Nanobody variants against the FAD assembly factor SdhE

The surface of SdhE covered by this nanobody combined hydrophobic side chains from several helices with a glutamate, a loop histidine and exposed backbone near the C-terminus. Everything said here about structures and binding outcomes comes from computational prediction, and none of it was measured.

Target sequence: MLPLKQSEEALKDKRRLRWACRRGMLELDVLFEPFVDQAYDELSEEQKAVFRRLITCDDPDLFAWFMGHQKCEDEELAEMIRFMLSRVKV

Starting nanobody: EVQLVESGGGLVQPGGSLRLSCAASGFTDEELAQYWVRQAPGKGLEWVATISLSPDERYYVDSVKGRFTISRDNAKKSLYLQMNSLRAEDTAVYYCARLALILDLGLGYYNFGFYRGQGTLVTVSS

The two are predicted to dock like this:
Amino acid sequence: MLPLKQSEEALKDKRRLRWACRRGMLELDVLFEPFVDQAYDELSEEQKAVFRRLITCDDPDLFAWFMGHQKCEDEELAEMIRFMLSRVKV
Amino acid sequence: EVQLVESGGGLVQPGGSLRLSCAASGFTDEELAQYWVRQAPGKGLEWVATISLSPDERYYVDSVKGRFTISRDNAKKSLYLQMNSLRAEDTAVYYCARLALILDLGLGYYNFGFYRGQGTLVTVSS
């Protein structure tokens, strides 16, 4: 069986990216899906790479960071999380 | 249009109990994660407890585990926080909050948002 190189590199394909944003946890789905559809294409290439790395993280970590249960120690990911949250209506 | 209203705060002695309630109105669509945050005098907001929808799970900050219980009644559009064995350091304004999808009738889209009430004061003091 040949290993596939499908982490961040595979996520450059937007169809694969959108599919990976379907997490199975509804709270995460409603955060990620509109962002991919509405904001992702307008990101710089650097920001796109950070976002792709973010979605490779586990659902418990993502939920904890977005909800403020835990602080994200990775400053690039934390900045992306803040950006995504800033686009959500309050 | 949308509103969260907390109630049940008050003055209580250490070791006592209080039950906070949060009534939601104007939310017409799926209720996602609901949670409590608190702000002690002179401090920032601290997350306290969350109840998620899918999966249906409950989360607590370590300092309240075993003492506080988050619950909800979806039929009444209400969120609750049962607080037992209260300590002086639990003194704070408690806010209920939630994630919600809001239907944008102009385009038929749901918009995702975070909402928070005005808070209810809990004072734990002799």
């Amino acid at each position: 069986m040949l290993p596939l190189k499908q982490s961040e590199e595979a996520l450059k394909d937007k169809r694969r990216l959108r599919w990976a944003c379907r997490r199975g946890m509804l709270e995460l789905d409603v955060l990620f899906e509109p962002f991919v559809d509405q904001a992702y294409d307008e990101l710089s290439e650097e920001q796109k790479a950070v976002f792709r790395r973010l979605i490779t993280c586990d659902d418990p970590d993502l939920f904890a960071w977005f909800m403020g249960h835990q602080k994200c120690e990775d400053e690039e990911l934390a900045e992306m999380i803040r950006f995504m949250l800033s686009r959500v209506k309050v | 249009e949308v509103q969260l209203v907390e109630s049940g705060g008050g003055l209580v002695q250490p070791g006592g109990s209080l039950r906070l309630s949060c009534a939601a109105s104007g939310f017409t669509d799926e209720e996602l994660a609901q949670y409590w945050v608190r702000q002690a005098p002179g401090k920032g907001l601290e997350w306290v407890a969350t109840i998620s929808l899918s999966p249906d799970e409950r989360y607590y900050v370590d300092s309240v585990k075993g003492r506080f219980t988050i619950s909800r009644d979806n039929a009444k559009k209400s969120l609750y926080l049962q607080m037992n064995s209260l300590r002086a350091e639990d003194t704070a304004v408690y806010y209920c909050a939630r994630l919600a999808l809001i239907l944008d009738l102009g385009l038929g889209y749901y918009n995702f948002g975070f909402y928070r009430g005005q808070g209810t004061l809990v004072t734990v003091s002799s």

Residues are numbered sequentially along each chain, without an antibody numbering scheme. In the starting model, the binder's CDR1 lay against target L26, E27, V30, F63 and M67. CDR2 reached target M25, E27, F63 and H69, while CDR3 met target V30, L31, M67, L85, V88 and K89. Each trial applied a mutation to the baseline, meaning the best design up to that point, initially the starting nanobody.

Trial 1. Y59M replaced a CDR2 tyrosine that rested against target F63 and H69. Predicted affinity fell, and the tyrosine stayed. The variant could not be placed reliably on the target, so its contacts were unknown. A flexible methionine may have been a poorer partner than tyrosine for two aromatic rings.

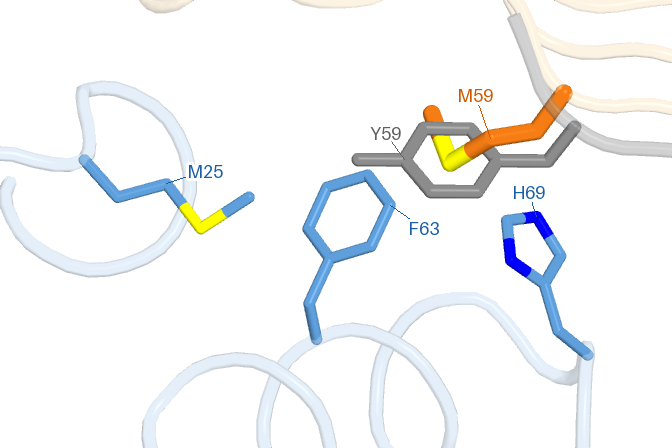
Y59M near target M25, F63 and H69, with the old side chain in gray, the new one in orange and target residues in blue. The close-ups each come from a single predicted structure, whose polar contacts are dashed; the text goes by what most predictions agree on, which may be fewer bonds.

Trial 2. In CDR3, F112D changed a phenylalanine that touched target V30, L31 and V88 and shared a backbone hydrogen bond with target K89. The mutation lowered predicted affinity and was dropped. No dependable model of the complex emerged, but burying a charged aspartate among hydrophobic side chains would probably have been costly.

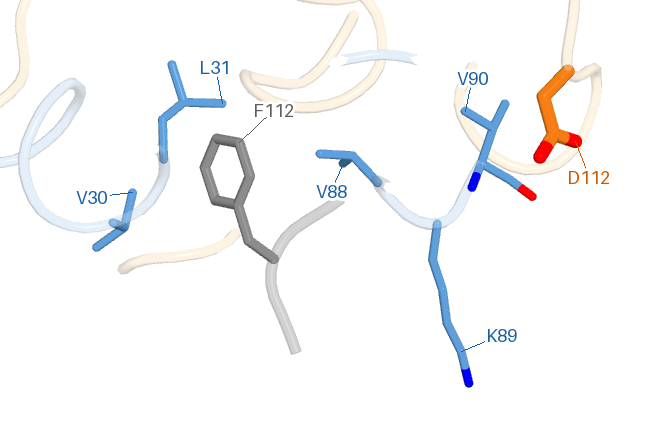
F112D, overlaid on the earlier design's pose, with target V30, L31, V88, K89 and V90.

Trial 3. F112L exchanged the same phenylalanine, still against target V30, L31 and V88, for leucine. Predicted affinity rose, and this variant became the baseline. Leucine kept those partners and the backbone bond to target K89, so the contacts alone did not explain the gain. Perhaps the smaller aliphatic side chain fitted the patch more comfortably.

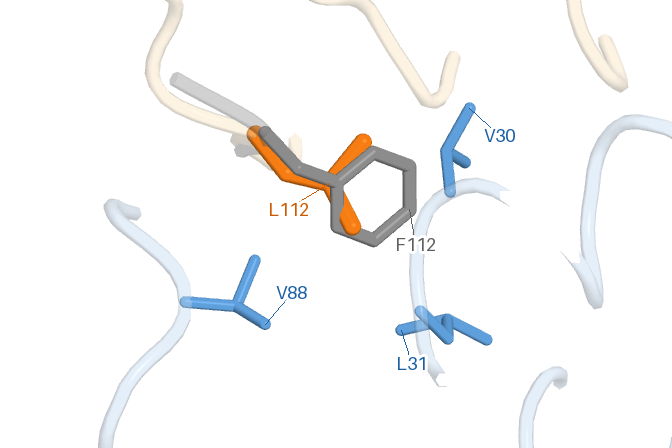
F112L beside target V30, L31 and V88.

Trial 4. F114Y added a hydroxyl to a CDR3 phenylalanine that lay on target L85 and V88 and bonded, backbone to backbone, with target K89. Predicted affinity fell sharply, leaving the baseline unchanged. The variant's binding geometry was uncertain. One possible cause was the cost of stripping water from a hydroxyl at a largely nonpolar site.

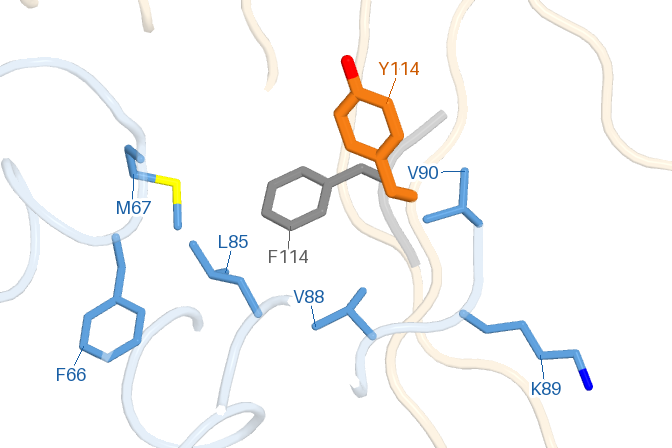
F114Y among target F66, M67, L85, V88, K89 and V90.

Trial 5. L99G removed the side chain of a CDR3 leucine that, in this baseline, leaned on target E27. A large fall in predicted affinity followed, and leucine was retained. The prediction gave no trustworthy arrangement of the two proteins. Glycine may have both left a gap and loosened the base of the loop.

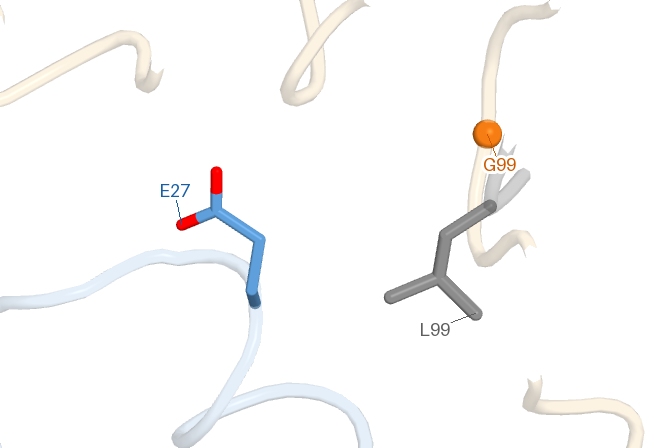
L99G next to target E27.

Trial 6. L99F put an aromatic ring in place of that same leucine beside target E27. Predicted affinity fell steeply, so the baseline stood. New contacts could not be assigned with confidence. Taken with the glycine result, this suggested a space that accommodated leucine but was poorly shaped for a bulkier, flat ring.

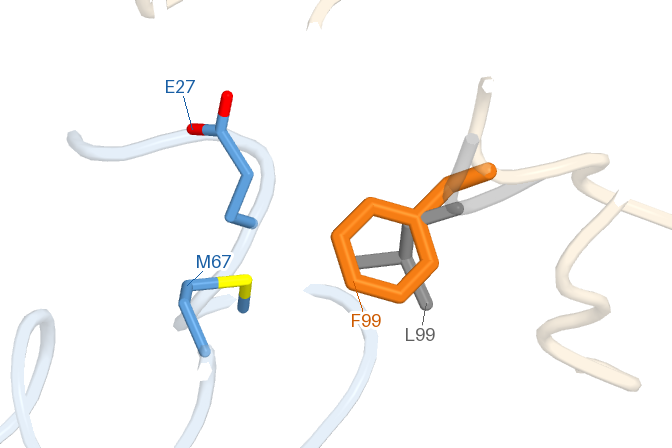
L99F with target E27 and M67.

Trial 7. N111E altered a CDR3 asparagine that had no consistent contact with the target. The mutation raised predicted affinity and was carried forward with F112L. The new glutamate lay against target K89. Its extra reach and negative charge probably suited the lysine, adding a side-chain interaction to a residue already held through its backbone.

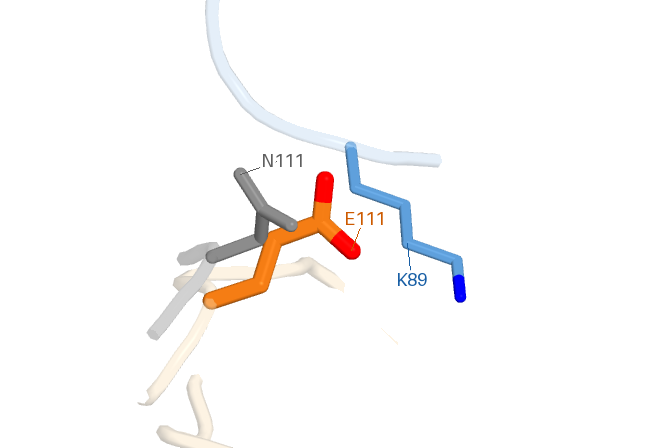
N111E alongside target K89.

Trial 8. F114Y was applied to the N111E/F112L baseline, where the phenylalanine touched target L85, V88 and V90 and bonded to the K89 backbone. Predicted affinity fell, and the mutation was set aside. Tyrosine formed a hydrogen bond to the backbone of target F66 and kept the earlier contacts except V90. Elsewhere, binder L101 met target V30, while binder T50 and S52 lost contact with target F63. The new bond apparently did not repay the cost of accommodating the hydroxyl and disturbing the packing.

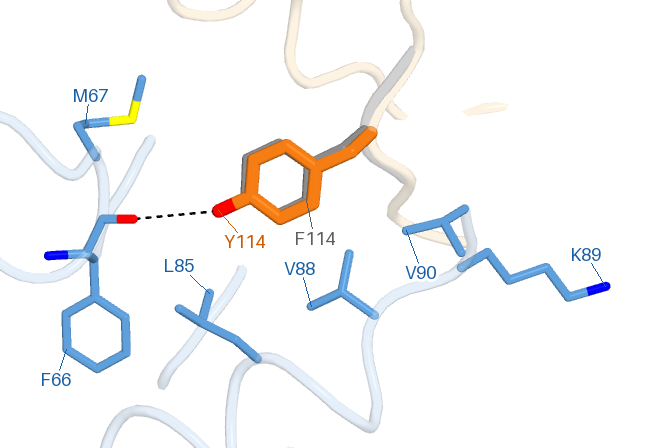
F114Y with target F66, M67, L85, V88, K89 and V90.

Trial 9. A33G deleted the methyl group of a CDR1 alanine that sat against target E27, F63 and M67, its backbone hydrogen-bonded to E27. Predicted affinity fell a long way, and alanine remained. No reliable binding mode was found. The methyl may have filled a small recess while also restraining the backbone in a shape suited to that bond.

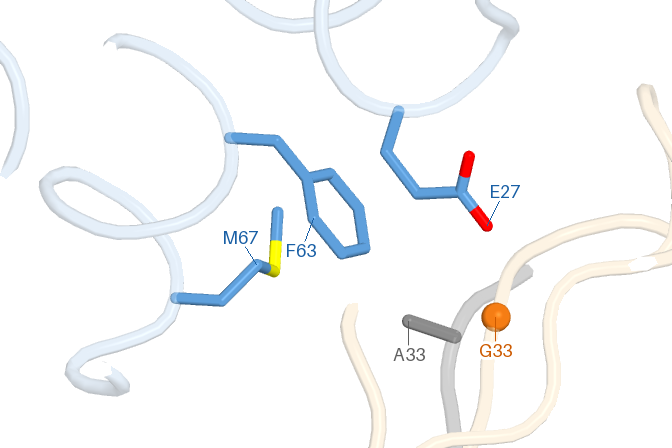
A33G near target E27, F63 and M67.

Trial 10. L99G was repeated on the N111E/F112L baseline, in which the leucine still contacted target E27. Once again the fall in predicted affinity was large, and the baseline held. The complex was again too uncertain to interpret. The repeated result suggested that leucine's bulk or loop support mattered with either residue at binder position 111.

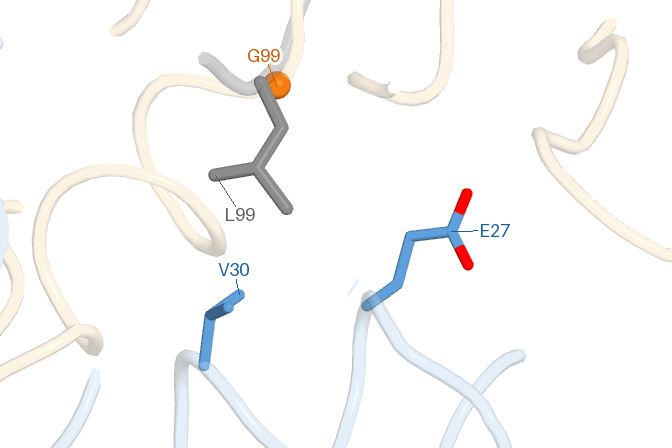
L99G, superimposed on the earlier design's pose, with target E27 and V30.

Trial 11. L112W enlarged the CDR3 leucine that contacted target V30, L31 and V88 and paired with the K89 backbone. This cut predicted affinity sharply and was not kept. Tryptophan touched the same hydrophobic residues and hydrogen-bonded to the backbone of target V30, but the bond to K89 was gone. The large ring probably displaced the loop from its backbone pairing.

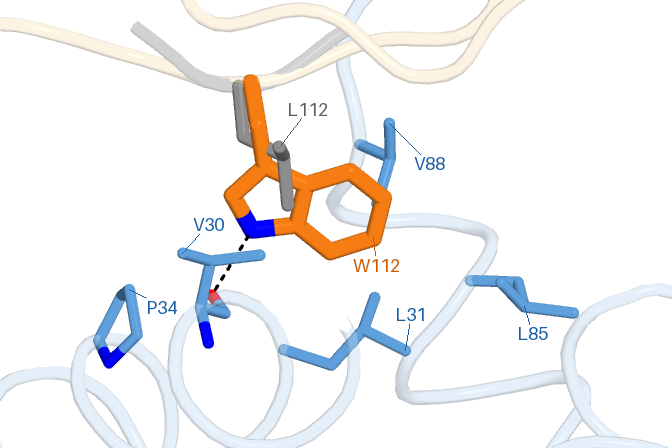
L112W among target V30, L31, P34, L85 and V88.

Trial 12. Y115W replaced a CDR3 tyrosine that only grazed target K89. Predicted affinity fell greatly, and tyrosine was kept. The variant had no well-defined placement, and so faint an original contact did not account for the loss. Tyrosine may instead have supported the binder's own loop structure.

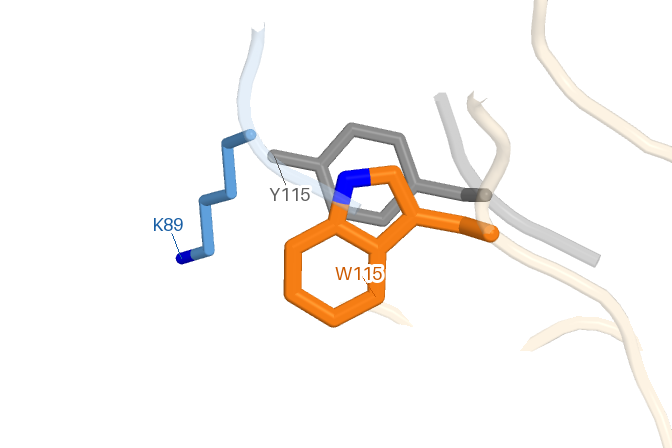
Y115W, laid over the earlier design's pose, beside target K89.

Trial 13. Y59W substituted tryptophan for the CDR2 tyrosine lying against target F63 and H69. Predicted affinity went down, so the baseline was unchanged. Tryptophan reached both residues, but the binder shifted on the target and its S52 lost contact with F63. Together with the methionine result, this pointed to a preference for a ring of tyrosine's size.

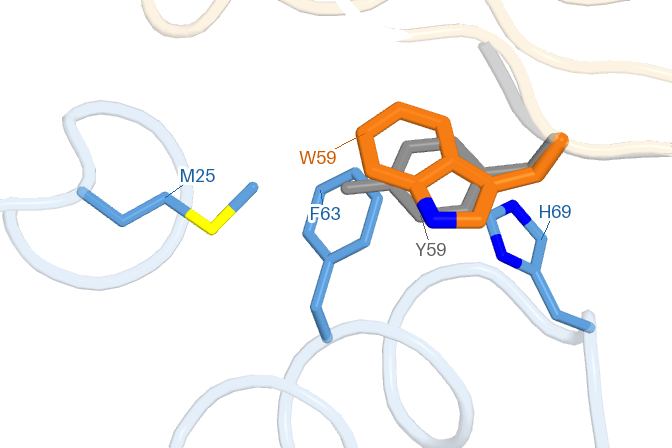
Y59W near target M25, F63 and H69.

Trial 14. L112E placed glutamate where the binder's leucine met target V30, L31 and V88 and the backbone of K89. There was a steep fall in predicted affinity, and leucine stayed. The modelling did not settle on a credible complex. As with aspartate, the likely problem was a charge facing nonpolar side chains, even though glutamate had been favored just one position earlier in the loop.

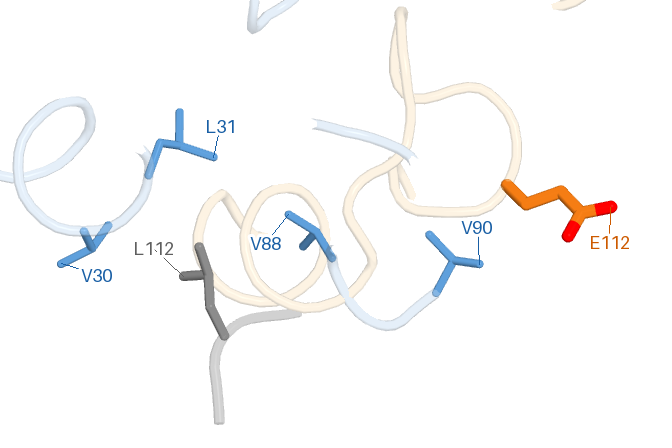
L112E, overlaid on the earlier design's pose, with target V30, L31, V88 and V90.

Trial 15. G113S gave a side chain to a CDR3 glycine that lightly brushed target V88 and K89. Predicted affinity dropped sharply, and the mutation was discarded. The new contacts could not be read reliably. Glycine permits backbone angles that other residues resist, and these may have let both of its neighbors bond to target K89.

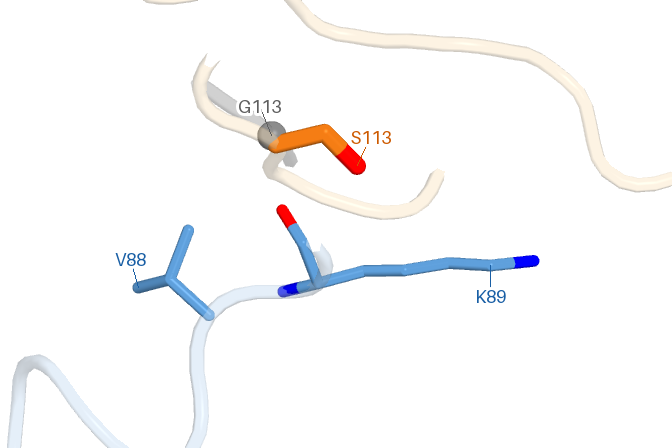
G113S beside target V88 and K89.

Trial 16. In CDR1, L32N replaced a leucine nestled against target L26, E27 and V30. Predicted affinity fell by a wide margin, and the baseline stayed as it was. No convincing bound structure was obtained. Because asparagine is broadly similar in shape but polar, the loss plausibly reflected a need for hydrophobic contact here.

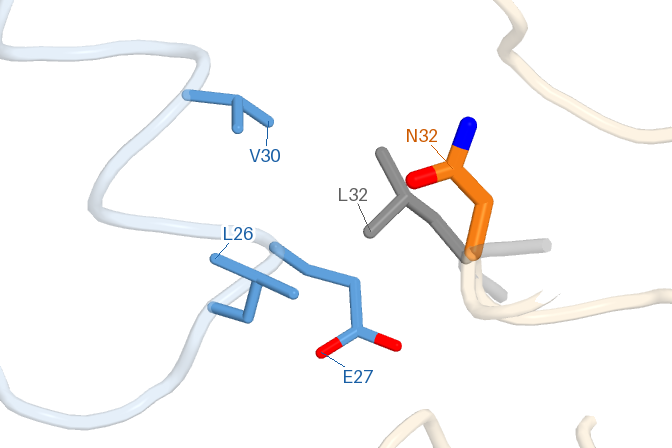
L32N, superimposed on the earlier design's pose, with target L26, E27 and V30.

Trial 17. S54D changed a CDR2 serine whose backbone was hydrogen-bonded to that of target L26. Predicted affinity rose, and the mutation joined N111E/F112L in the baseline. Aspartate kept the same bond and gained no new partner, leaving the rise unexplained by contacts. It may have stabilized the CDR2 turn or complemented the arginine-rich stretch of target nearby.

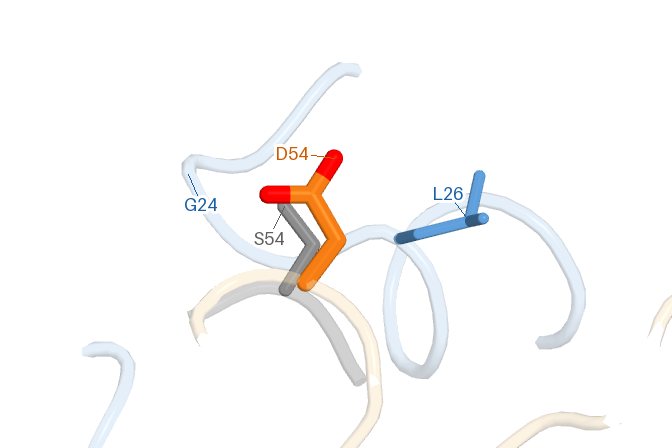
S54D near target G24 and L26.

Trial 18. P55A replaced the adjacent CDR2 proline, which rested on target M25. The result was a large fall in predicted affinity, and proline was retained. Alanine made no lasting target contact, binder D54 lost its backbone bond to target L26, and binder A33 and S52 parted from target F63. Proline probably supplied both direct packing and the rigidity that positioned its neighbors.

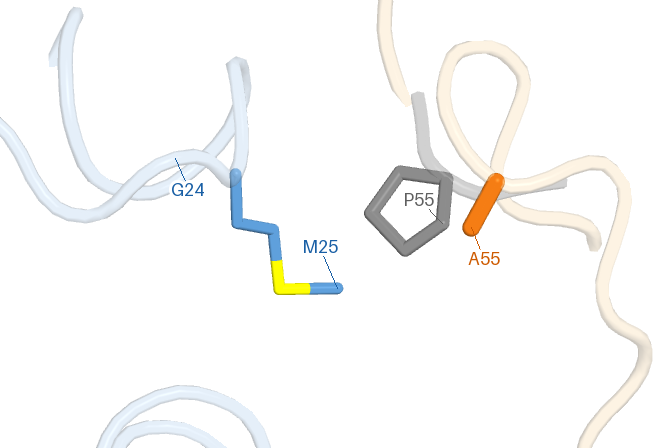
P55A with target G24 and M25.

The best design overall was S54D/N111E/F112L, with a predicted affinity far above that of the starting nanobody. Its interface was modelled with moderate confidence and included a salt bridge between binder E111 and target K89.

Final nanobody: EVQLVESGGGLVQPGGSLRLSCAASGFTDEELAQYWVRQAPGKGLEWVATISLDPDERYYVDSVKGRFTISRDNAKKSLYLQMNSLRAEDTAVYYCARLALILDLGLGYYELGFYRGQGTLVTVSS

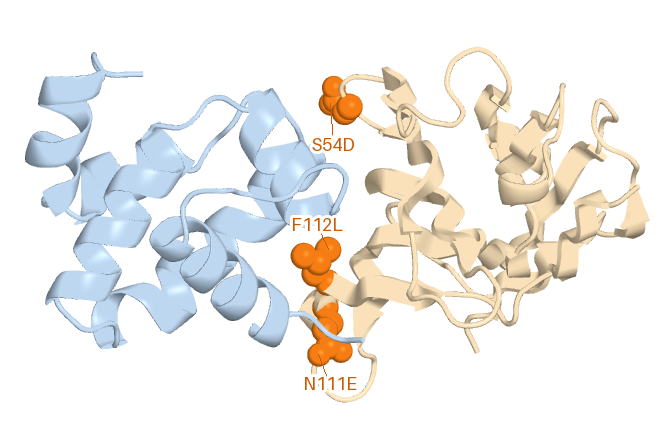
The whole final complex, with the target in pale blue, the binder in pale orange and the side chains changed by S54D/N111E/F112L as orange spheres.

For this face of SdhE, the predictions favored closely sized hydrophobic side chains beside backbone hydrogen bonds. In CDR3, that meant leucine at 112 against target V30, L31 and V88, and phenylalanine at 114 against target L85 and V88. Both paired with the backbone of target K89, with glycine between them and glutamate at 111 meeting the lysine's charge. Binder L99 and Y115 were also preferred to the alternatives tried.

In CDR1, the predictions favored hydrophobic leucine at 32 and compact alanine at 33 around target E27. In CDR2, they favored aspartate at 54, rigid proline at 55 on target M25, and tyrosine at 59 against target F63 and H69. The binder changes they disfavored were negative charge at 112, added polarity at 32 or 114, larger rings at 59, 112 or 115, a ring at 99, a flexible chain at 59, glycine at 33 or 99, and loss of P55 or G113, the residues that probably shaped the loops.